# A nanobody at the lysine and tyrosine face of a thioredoxin domain

The surface in question belongs to a thioredoxin domain-containing protein from the Terrabacteria group. It joins a loop near the N-terminus to a short helix and the loop leading into it. Lysines and tyrosines are plentiful here, offering a mix of positive charge, aromatic rings and hydrogen-bonding groups.

Target sequence: MTEYPKKDFTTGRSIVLLYGGYQNNCNITLSMLYDIEKRHSNINFIKVNTSKYYKVKEKYQIHILPTILYFRDGNLIDKLKGPFNYHQIEQMIQRS

Starting nanobody: EVQLVESGGGLVQAGGSLRLSCVASGIDLSNEDLAWYRQPPGNERDWVATIEGDTIDYADSVKGRFTVSRDNAKNTLYLQMNSLEPEDTATYYCWDLYDLIWGQGTLVTVSS

Predicted structure:
């Protein structure tokens, strides 16, 4: 996964993990997303430290972390509040 | 309304230099975290460099050749591009990391 801002999420298909603070860098969540990334080479997997880039939470009205946002061509098309499992994330991808 | 306007693109021979400008209106750049991205023809947009406070970070492909600077009096972000290669051909974009705003871009073409 690429750390924002080293990849933007306004082009193509992007899964964006919003994380931050002391409570929500779950190793299981990151491991799961790394595995899913290997199966979806046409999707950008991006993580955003919202303790640093806090306005990203405000822009998308996110109040719970961790949260996954799914973008298509710069449009937010789905979001998924943690905790997550493989099935939820794969269904989000397939519904696009 | 916040706007970012890139300029300074053009045609240059390999080994040459260009300086790009990103002029902001509606926002004071002195307090903003900013980035340069580029989009090669027919490809996805790639990260080039970021300026966050006094910290500047570069993509490996441009490190040592490109330099970011900021002129707060002119509300302008610069990208100095040296030792240009044909692979640097792209539309270059200025990006505000907090307001998530793109400029219109400026085209750089590097001929061999």
């Amino acid at each position: 996964m690429t750390e924002y801002p080293k990849k933007d999420f306004t082009t193509g298909r992007s899964i964006v993990l919003l994380y931050g603070g002391y409570q929500n860098n779950c190793n299981i969540t990151l491991s799961m997303l790394y595995d899913i990334e290997k199966r979806h080479s046409n999707i950008n997997f991006i993580k955003v430290n919202t303790s640093k880039y806090y306005k990203v939470k405000e822009k998308y009205q996110i109040h719970i972390l961790p949260t996954i946002l799914y973008f298509r061509d710069g449009n937010l098309i789905d979001k998924l509040k943690g905790p997550f499992n493989y099935h939820q994330i794969e269904q989000m991808i397939q519904r696009s | 309304e916040v706007q970012l306007v890139e300029s300074g693109g053009g045609l240059v021979q390999a080994g040459g230099s260009l300086r790009l400008s990103c002029v902001a209106s509606g926002i004071d750049l002195s307090n903003e975290d900013l980035a340069w991205y580029r989009q090669p023809p027919g490809n996805e947009r790639d990260w080039v460099a970021t300026i966050e406070g006094d910290t500047i970070d570069y993509a490996d492909s441009v490190k040592g050749r490109f330099t970011v600077s900021r002129d707060n009096a002119k509300n302008t972000l610069y990208l100095q591009m040296n030792s240009l290669e044909p692979e640097d051909t792209a539309t270059y974009y200025c990006w505000d990391l907090y307001d998530l705003i793109w400029g219109q871009g400026t085209l750089v073409t590097v001929s061999s």

Every structure and outcome here is computed, and none of these binders has been made or measured. Numbering runs sequentially along each chain and follows no antibody scheme. Each variant is built on the working design, the best so far, and compared with it. We begin with a nanobody that has no reliable modelled position on the target.

## The CDR3 loop

The first variant changes the binder's aspartate 99 to valine and leucine 100 to arginine, both in CDR3. Predicted binding is weaker. Neither version docks convincingly, so contacts cannot explain the difference, and the starting design stays.

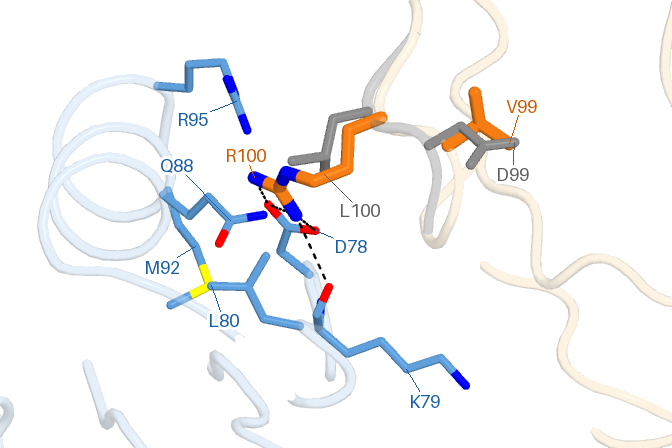
Aspartate 99 to valine and leucine 100 to arginine near target Lys79, Gln88 and Met92, with the old binder overlaid on the new pose (old side chains gray, new ones orange, target residues blue). In every panel, a dashed line is a polar contact in that particular model; the description keeps to bonds found in a majority of the models.

Next come leucine 97 to valine and leucine 100 to glutamine, and the predicted effect is negative. The loop gives up hydrophobic surface, but with the pose still unsettled, no particular contact can be blamed.

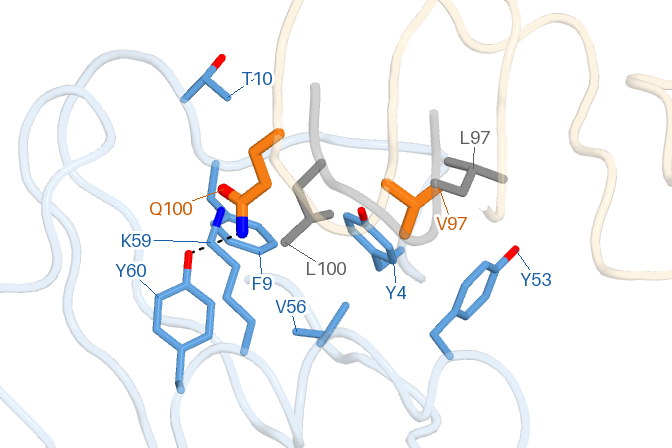
Leucine 97 to valine and leucine 100 to glutamine, with target Tyr4, Phe9, Tyr53 and Val56.

With aspartate 33 to asparagine in CDR1 and aspartate 99 to leucine, the nanobody is expected to be a stronger binder. A credible pose now appears. Asn33 has no consistent partner, and Leu99 only grazes the target's Lys55 and Lys59. These slim contacts do not explain the gain, and either mutation could be responsible. Both enter the working design.

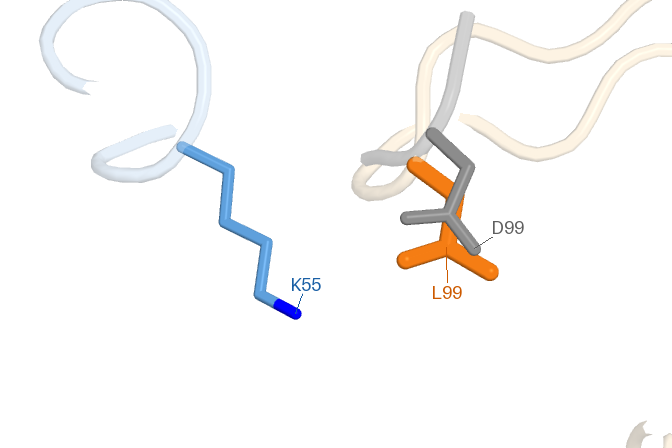
Aspartate 99 to leucine, with target Lys55.

## CDR2 and CDR3 around the target's Tyr53

Changing glutamate 52 to phenylalanine in CDR2 and leucine 99 to tryptophan makes the modelled interaction much weaker. The binder's Glu52 forms a salt bridge with the target's Lys52 and a hydrogen bond to Tyr53. Phenylalanine can make neither, tryptophan adds bulk beside the helix, and the pose becomes unreliable.

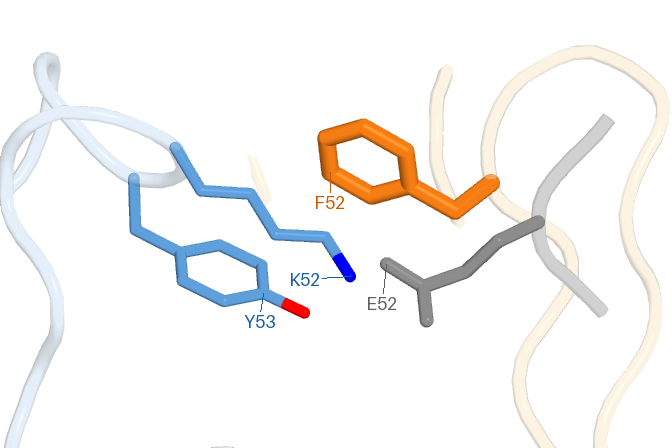
Glutamate 52 to phenylalanine, with target Lys52 and Tyr53.

The following variant takes tyrosine 98 to aspartate and leucine 100 to isoleucine. Predicted binding is much stronger. Tyr98 lay against the target's Tyr53 and Tyr54 and hydrogen-bonded to the Lys52 backbone, whereas Asp98 only brushes that region. Ile100 keeps leucine's contacts with the target's Phe9, Val56 and Lys59 and also reaches Tyr60.

Nearby, the binder's Leu97 settles against Tyr53, and the backbone hydrogen bond to Lys59 passes from binder position 100 to 99. Some contacts with the target's Tyr4, Asp8 and Asn44 disappear. CDR3 seems to find a better seat, though neither mutation can take the credit alone. Both are carried forward.

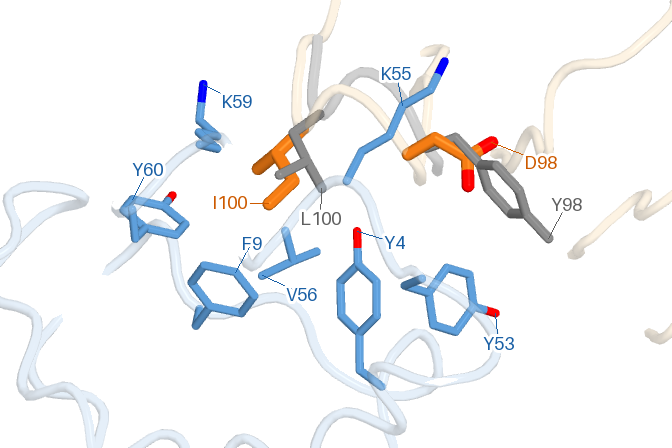
Tyrosine 98 to aspartate and leucine 100 to isoleucine, with target Phe9, Tyr53, Val56, Lys59 and Tyr60.

For threonine 50 to leucine with glutamate 52 to arginine, the predicted effect is strongly negative. Leu50 rests on the target's Pro5 just as threonine does. Arg52, however, loses the salt bridge and hydrogen bond, plausibly because a long, positive side chain is unwelcome near the target's Lys52. The binder's Asp57 also parts from Lys6, and its Ile100 from Tyr60.

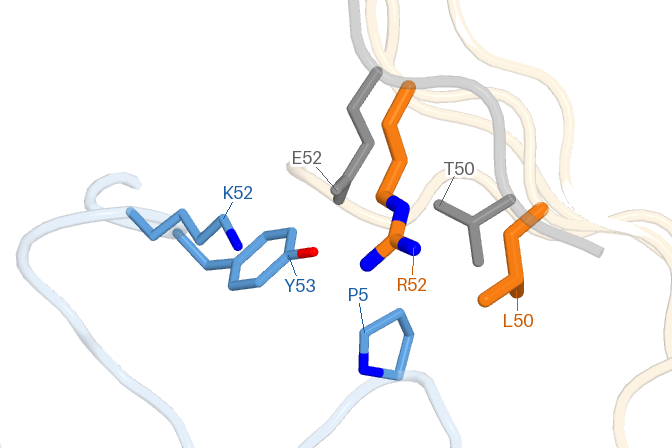
Threonine 50 to leucine and glutamate 52 to arginine, with target Pro5, Lys52 and Tyr53.

Glutamate 52 to asparagine, paired with leucine 99 to arginine, leaves predicted binding about the same. Asn52 still touches the target's Lys52 and hydrogen-bonds to Tyr53. Arg99 keeps the backbone bond to Lys59, though its charge sits close to Lys55. The salt bridges from binder positions 52 and 57 both vanish, which suggests that neither is indispensable. The working design stands.

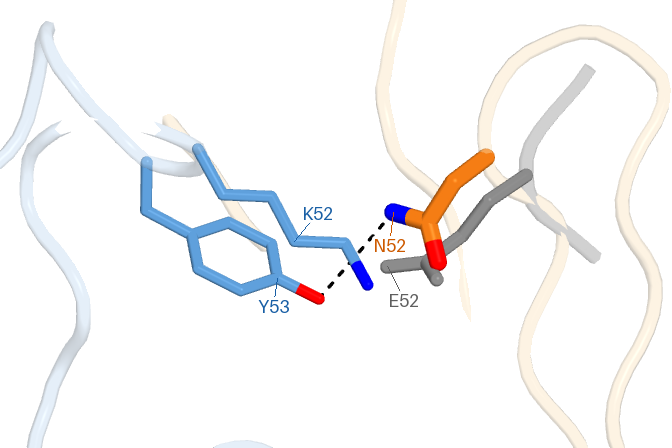
Glutamate 52 to asparagine, with target Lys52 and Tyr53.

## The target's N-terminal loop and its neighbors

Aspartate 57 to asparagine and leucine 97 to methionine give what is expected to be a far weaker binder, with no dependable pose. Asn57 lacks the charge that pairs with the target's Lys6. Leu97 nestles against Tyr4, Pro5 and Tyr53 while its backbone hydrogen-bonds to Tyr4, and flexible, unbranched methionine may fit there poorly. Since the previous variant tolerates losing the Lys6 bridge, position 97 is a reasonable suspect.

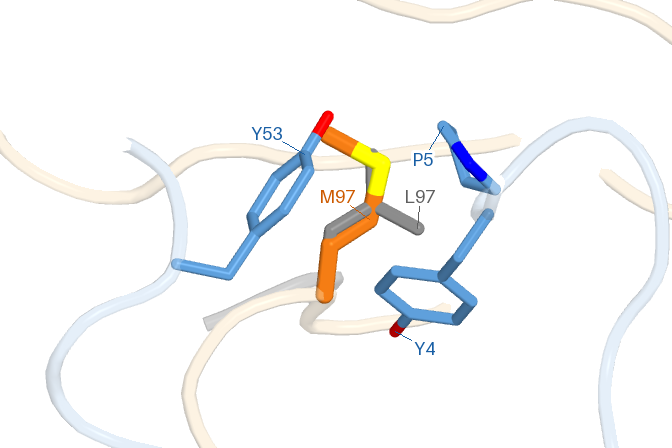
Leucine 97 to methionine, with target Tyr4, Pro5 and Tyr53.

When glutamate 52 goes to aspartate and isoleucine 100 to lysine, the modelled interaction gets much weaker. The pose is no longer trustworthy. Asp52 keeps the charge with a shorter reach. Lys100 looks the harsher change, bringing a positive charge to a largely hydrophobic patch that the target's Lys59 already borders.

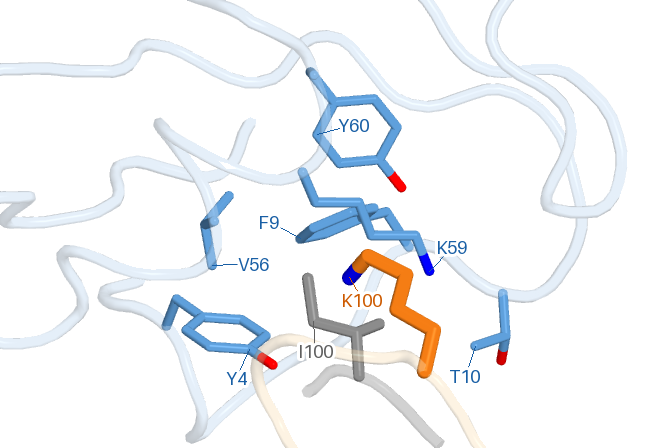
Isoleucine 100 to lysine, with target Phe9, Val56, Lys59 and Tyr60.

Leucine 97 to aspartate comes with isoleucine 100 to arginine, and predicted binding is far weaker. Both original side chains cover the target's rings, Leu97 at Tyr4 and Tyr53, and Ile100 at Phe9 and Tyr60. Burying charges there would cost them their contact with water, a likely reason that no clear pose survives.

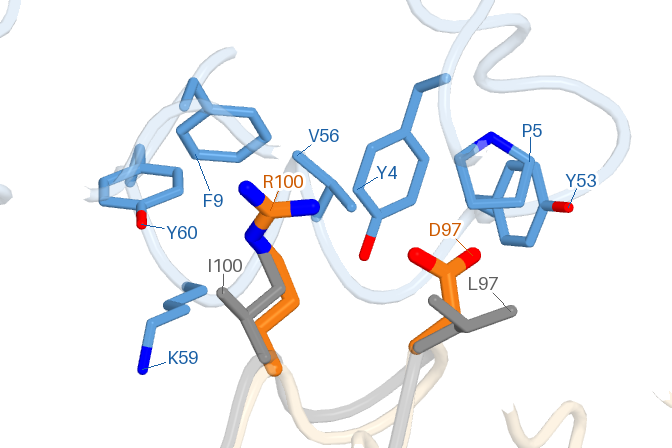
Leucine 97 to aspartate and isoleucine 100 to arginine, overlaid on the earlier design's pose, with target Tyr4, Phe9, Tyr53 and Tyr60.

Another variant swaps leucine 97 to phenylalanine and leucine 99 to serine. The predicted effect is sharply negative, and the docking becomes uncertain. Serine could in principle keep the backbone bond to the target's Lys59. The rigid ring of Phe97 may be too large for the space by Tyr4, Pro5 and Tyr53, although the two effects cannot be separated.

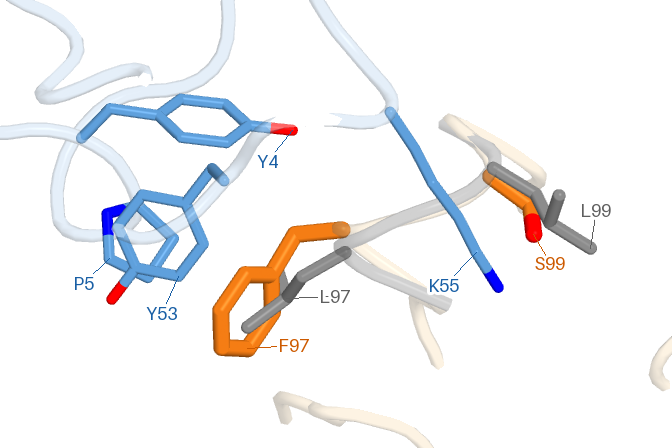
Leucine 97 to phenylalanine and leucine 99 to serine, with target Tyr4, Pro5, Tyr53 and Lys55.

With threonine 50 to phenylalanine and isoleucine 100 to glutamate, the modelled interaction again gets far weaker, and no firm pose emerges. Phe50 may crowd the target's Pro5, which the small threonine touches. Glu100 might seem a good partner for Lys59, but it is a poor substitute for isoleucine against Phe9 and Val56.

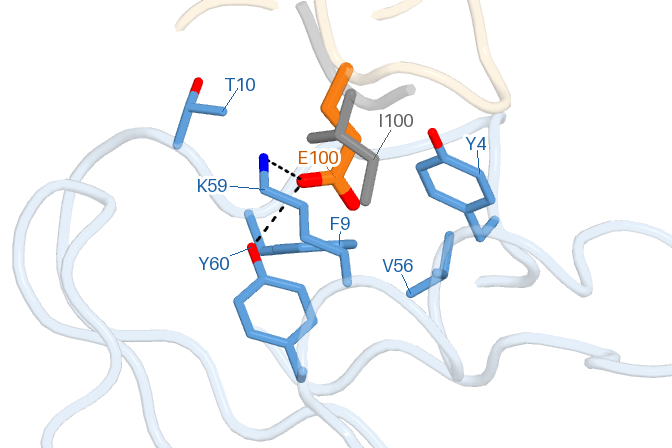
Isoleucine 100 to glutamate, with target Phe9, Val56, Lys59 and Tyr60.

## Along the target's helix

Glutamate 52 to threonine and aspartate 98 to glutamine make little difference to predicted binding. Thr52 touches the target's Lys52 but gives up glutamate's polar bonds, and the binder's Asp57 loses its bridge to Lys6. Gln98 engages more than aspartate, hydrogen-bonding to the backbone of the target's Lys52, Tyr54 and Lys55 and lying against Tyr53 and Lys55. Gains and losses may cancel, and neither mutation is kept.

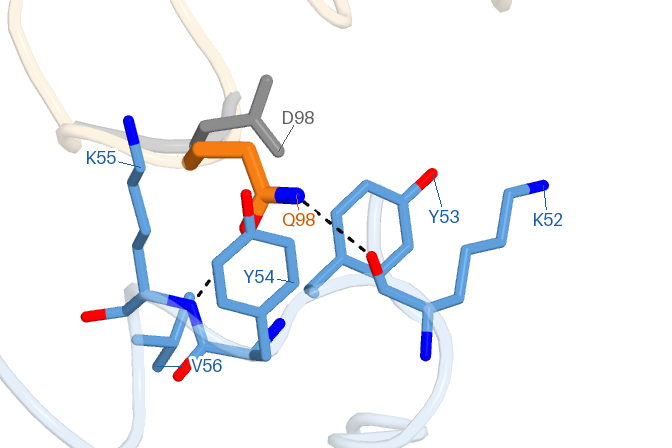
Aspartate 98 to glutamine, with target Lys52, Tyr53, Tyr54 and Lys55.

The variant with leucine 97 to valine and leucine 99 to glutamate is expected to be a weaker binder. Val97 retains leucine's partners, and Glu99 adds a salt bridge to the target's Lys55 while keeping the backbone bond to Lys59. The contacts therefore do not account for the decline. Perhaps the shorter valine fills its space less well, and an exposed salt bridge offers little in return.

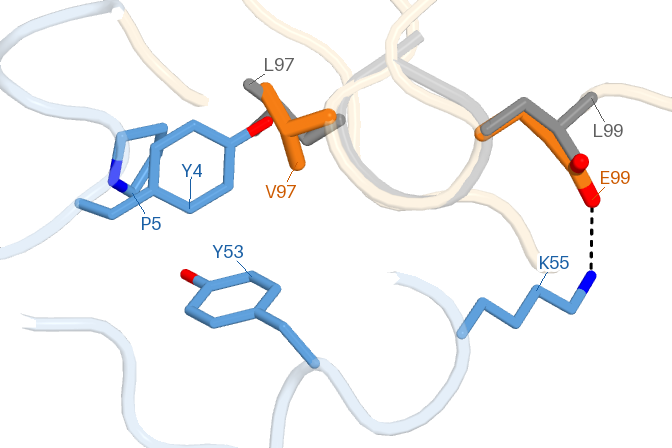
Leucine 97 to valine and leucine 99 to glutamate, with target Tyr4, Pro5, Tyr53 and Lys55.

Combining leucine 97 to valine with isoleucine 100 to leucine makes predicted binding much weaker. Val97 again keeps its partners, but Leu100 trades the target's Val56 for Tyr4. The binder's Arg45 and Trp95 both lose touch with Asp8, and Trp95 hydrogen-bonds to Tyr4 instead. The drop exceeds that of the previous variant, which shares Val97, suggesting that even the branching of the side chain at 100 matters.

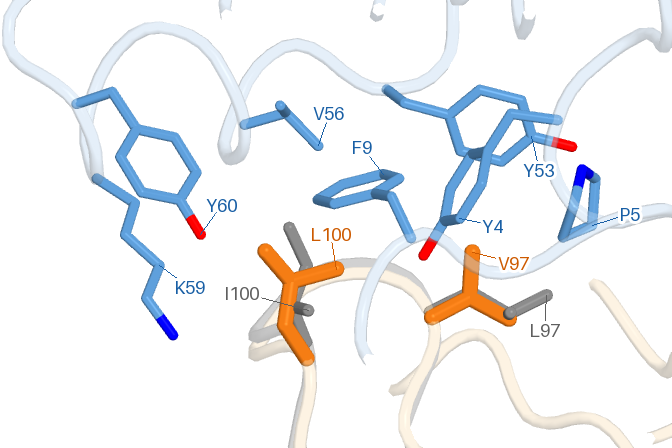
Leucine 97 to valine and isoleucine 100 to leucine, with target Tyr4, Phe9, Tyr53, Val56 and Tyr60.

## Around the target's Pro5, Lys6 and Asp8

Threonine 50 to tryptophan, together with leucine 99 to glutamine, has a large negative predicted effect. The binder no longer takes up a convincing position. Gln99 could still offer its backbone to the target's Lys59, so crowding of Pro5 by the big indole ring is a plausible, if unproven, cause.

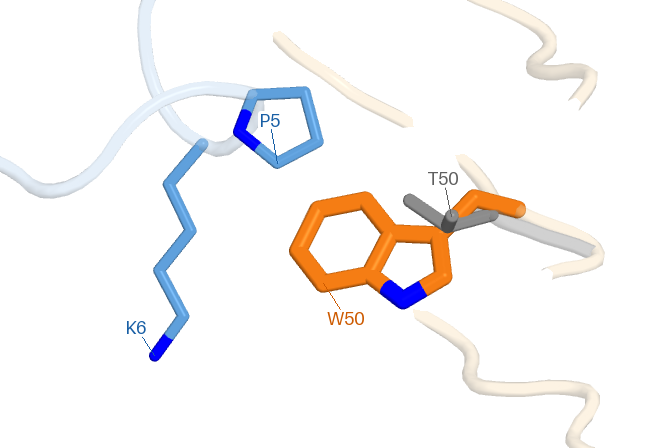
Threonine 50 to tryptophan, with target Pro5 and Lys6.

After glutamate 52 to tyrosine and aspartate 57 to phenylalanine, the nanobody is expected to be a much weaker binder. Rings replace the acids that pair with the target's Lys52 and Lys6, and the pose is left in doubt. Earlier variants manage without those bridges, so the added bulk may matter more than the lost charge.

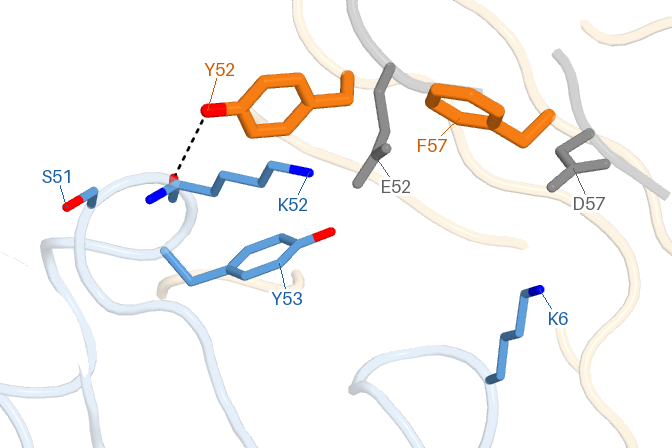
Glutamate 52 to tyrosine and aspartate 57 to phenylalanine, with target Lys6, Lys52 and Tyr53.

Changing tryptophan 95 to phenylalanine and aspartate 98 to methionine makes the modelled interaction stronger. Trp95 lay against the target's Asp8 and Thr10, while the smaller Phe95 meets Tyr4. The binder's Trp102 takes over, touching Asp8 and hydrogen-bonding to Thr10. Met98 stretches along the target's Tyr53, Tyr54 and Lys55, where aspartate made only light contact.

This added packing probably outweighs what is lost: the binder's Arg45 lets go of Asp8 and Thr10, and its Ile100 leaves Tyr60. The mutations' separate shares are unknown, and both are kept.

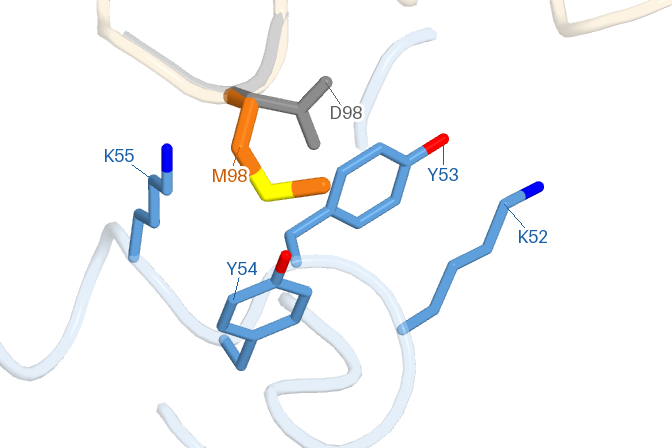
Aspartate 98 to methionine, with target Lys52, Tyr53, Tyr54 and Lys55.

## The whole interface

That last variant is the best overall, carrying Asn33, Phe95, Met98, Leu99 and Ile100. Its predicted binding is far stronger than the starting design's, though the modelled interface is only moderately certain.

Final nanobody: EVQLVESGGGLVQAGGSLRLSCVASGIDLSNENLAWYRQPPGNERDWVATIEGDTIDYADSVKGRFTVSRDNAKNTLYLQMNSLEPEDTATYYCFDLMLIIWGQGTLVTVSS

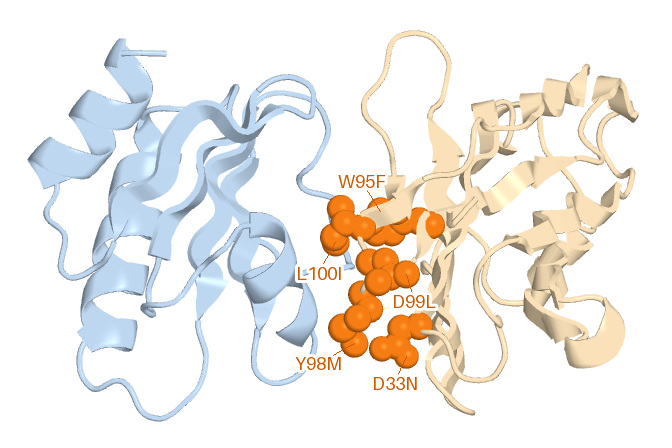
The final complex, with the target pale blue, the binder pale orange and the side chains that differ from the start as orange spheres.

The predictions favor a hydrophobic CDR3 of the right shape. Binder Leu97 covers the target's Tyr4, Pro5 and Tyr53, and Ile100 covers Phe9, Val56 and Lys59. Phe95 against Tyr4 and Met98 along the start of the helix are favored as a pair. Position 99 works mainly through its backbone when it meets Lys59, and can accept arginine as well as leucine.

Around this core, the models favor modest, polar CDR2 side chains: Thr50 against the target's Pro5, Glu52 by Lys52 and Tyr53, and Asp57 by Lys6. Asparagine or threonine can serve at binder position 52, at least alongside their partner mutations. The framework holds the target's N-terminal loop through Tyr37, Glu44, Arg45, Trp47 and Trp102.

Because mutations always come in pairs, the warnings are inferences. The predictions argue against charges at binder positions 97 and 100, against replacing Leu97 or Ile100 even with similar residues, and against bulky side chains at 50, 52 and 57. Despite this surface's many lysines, close hydrophobic fit appears to count for more than extra salt bridges.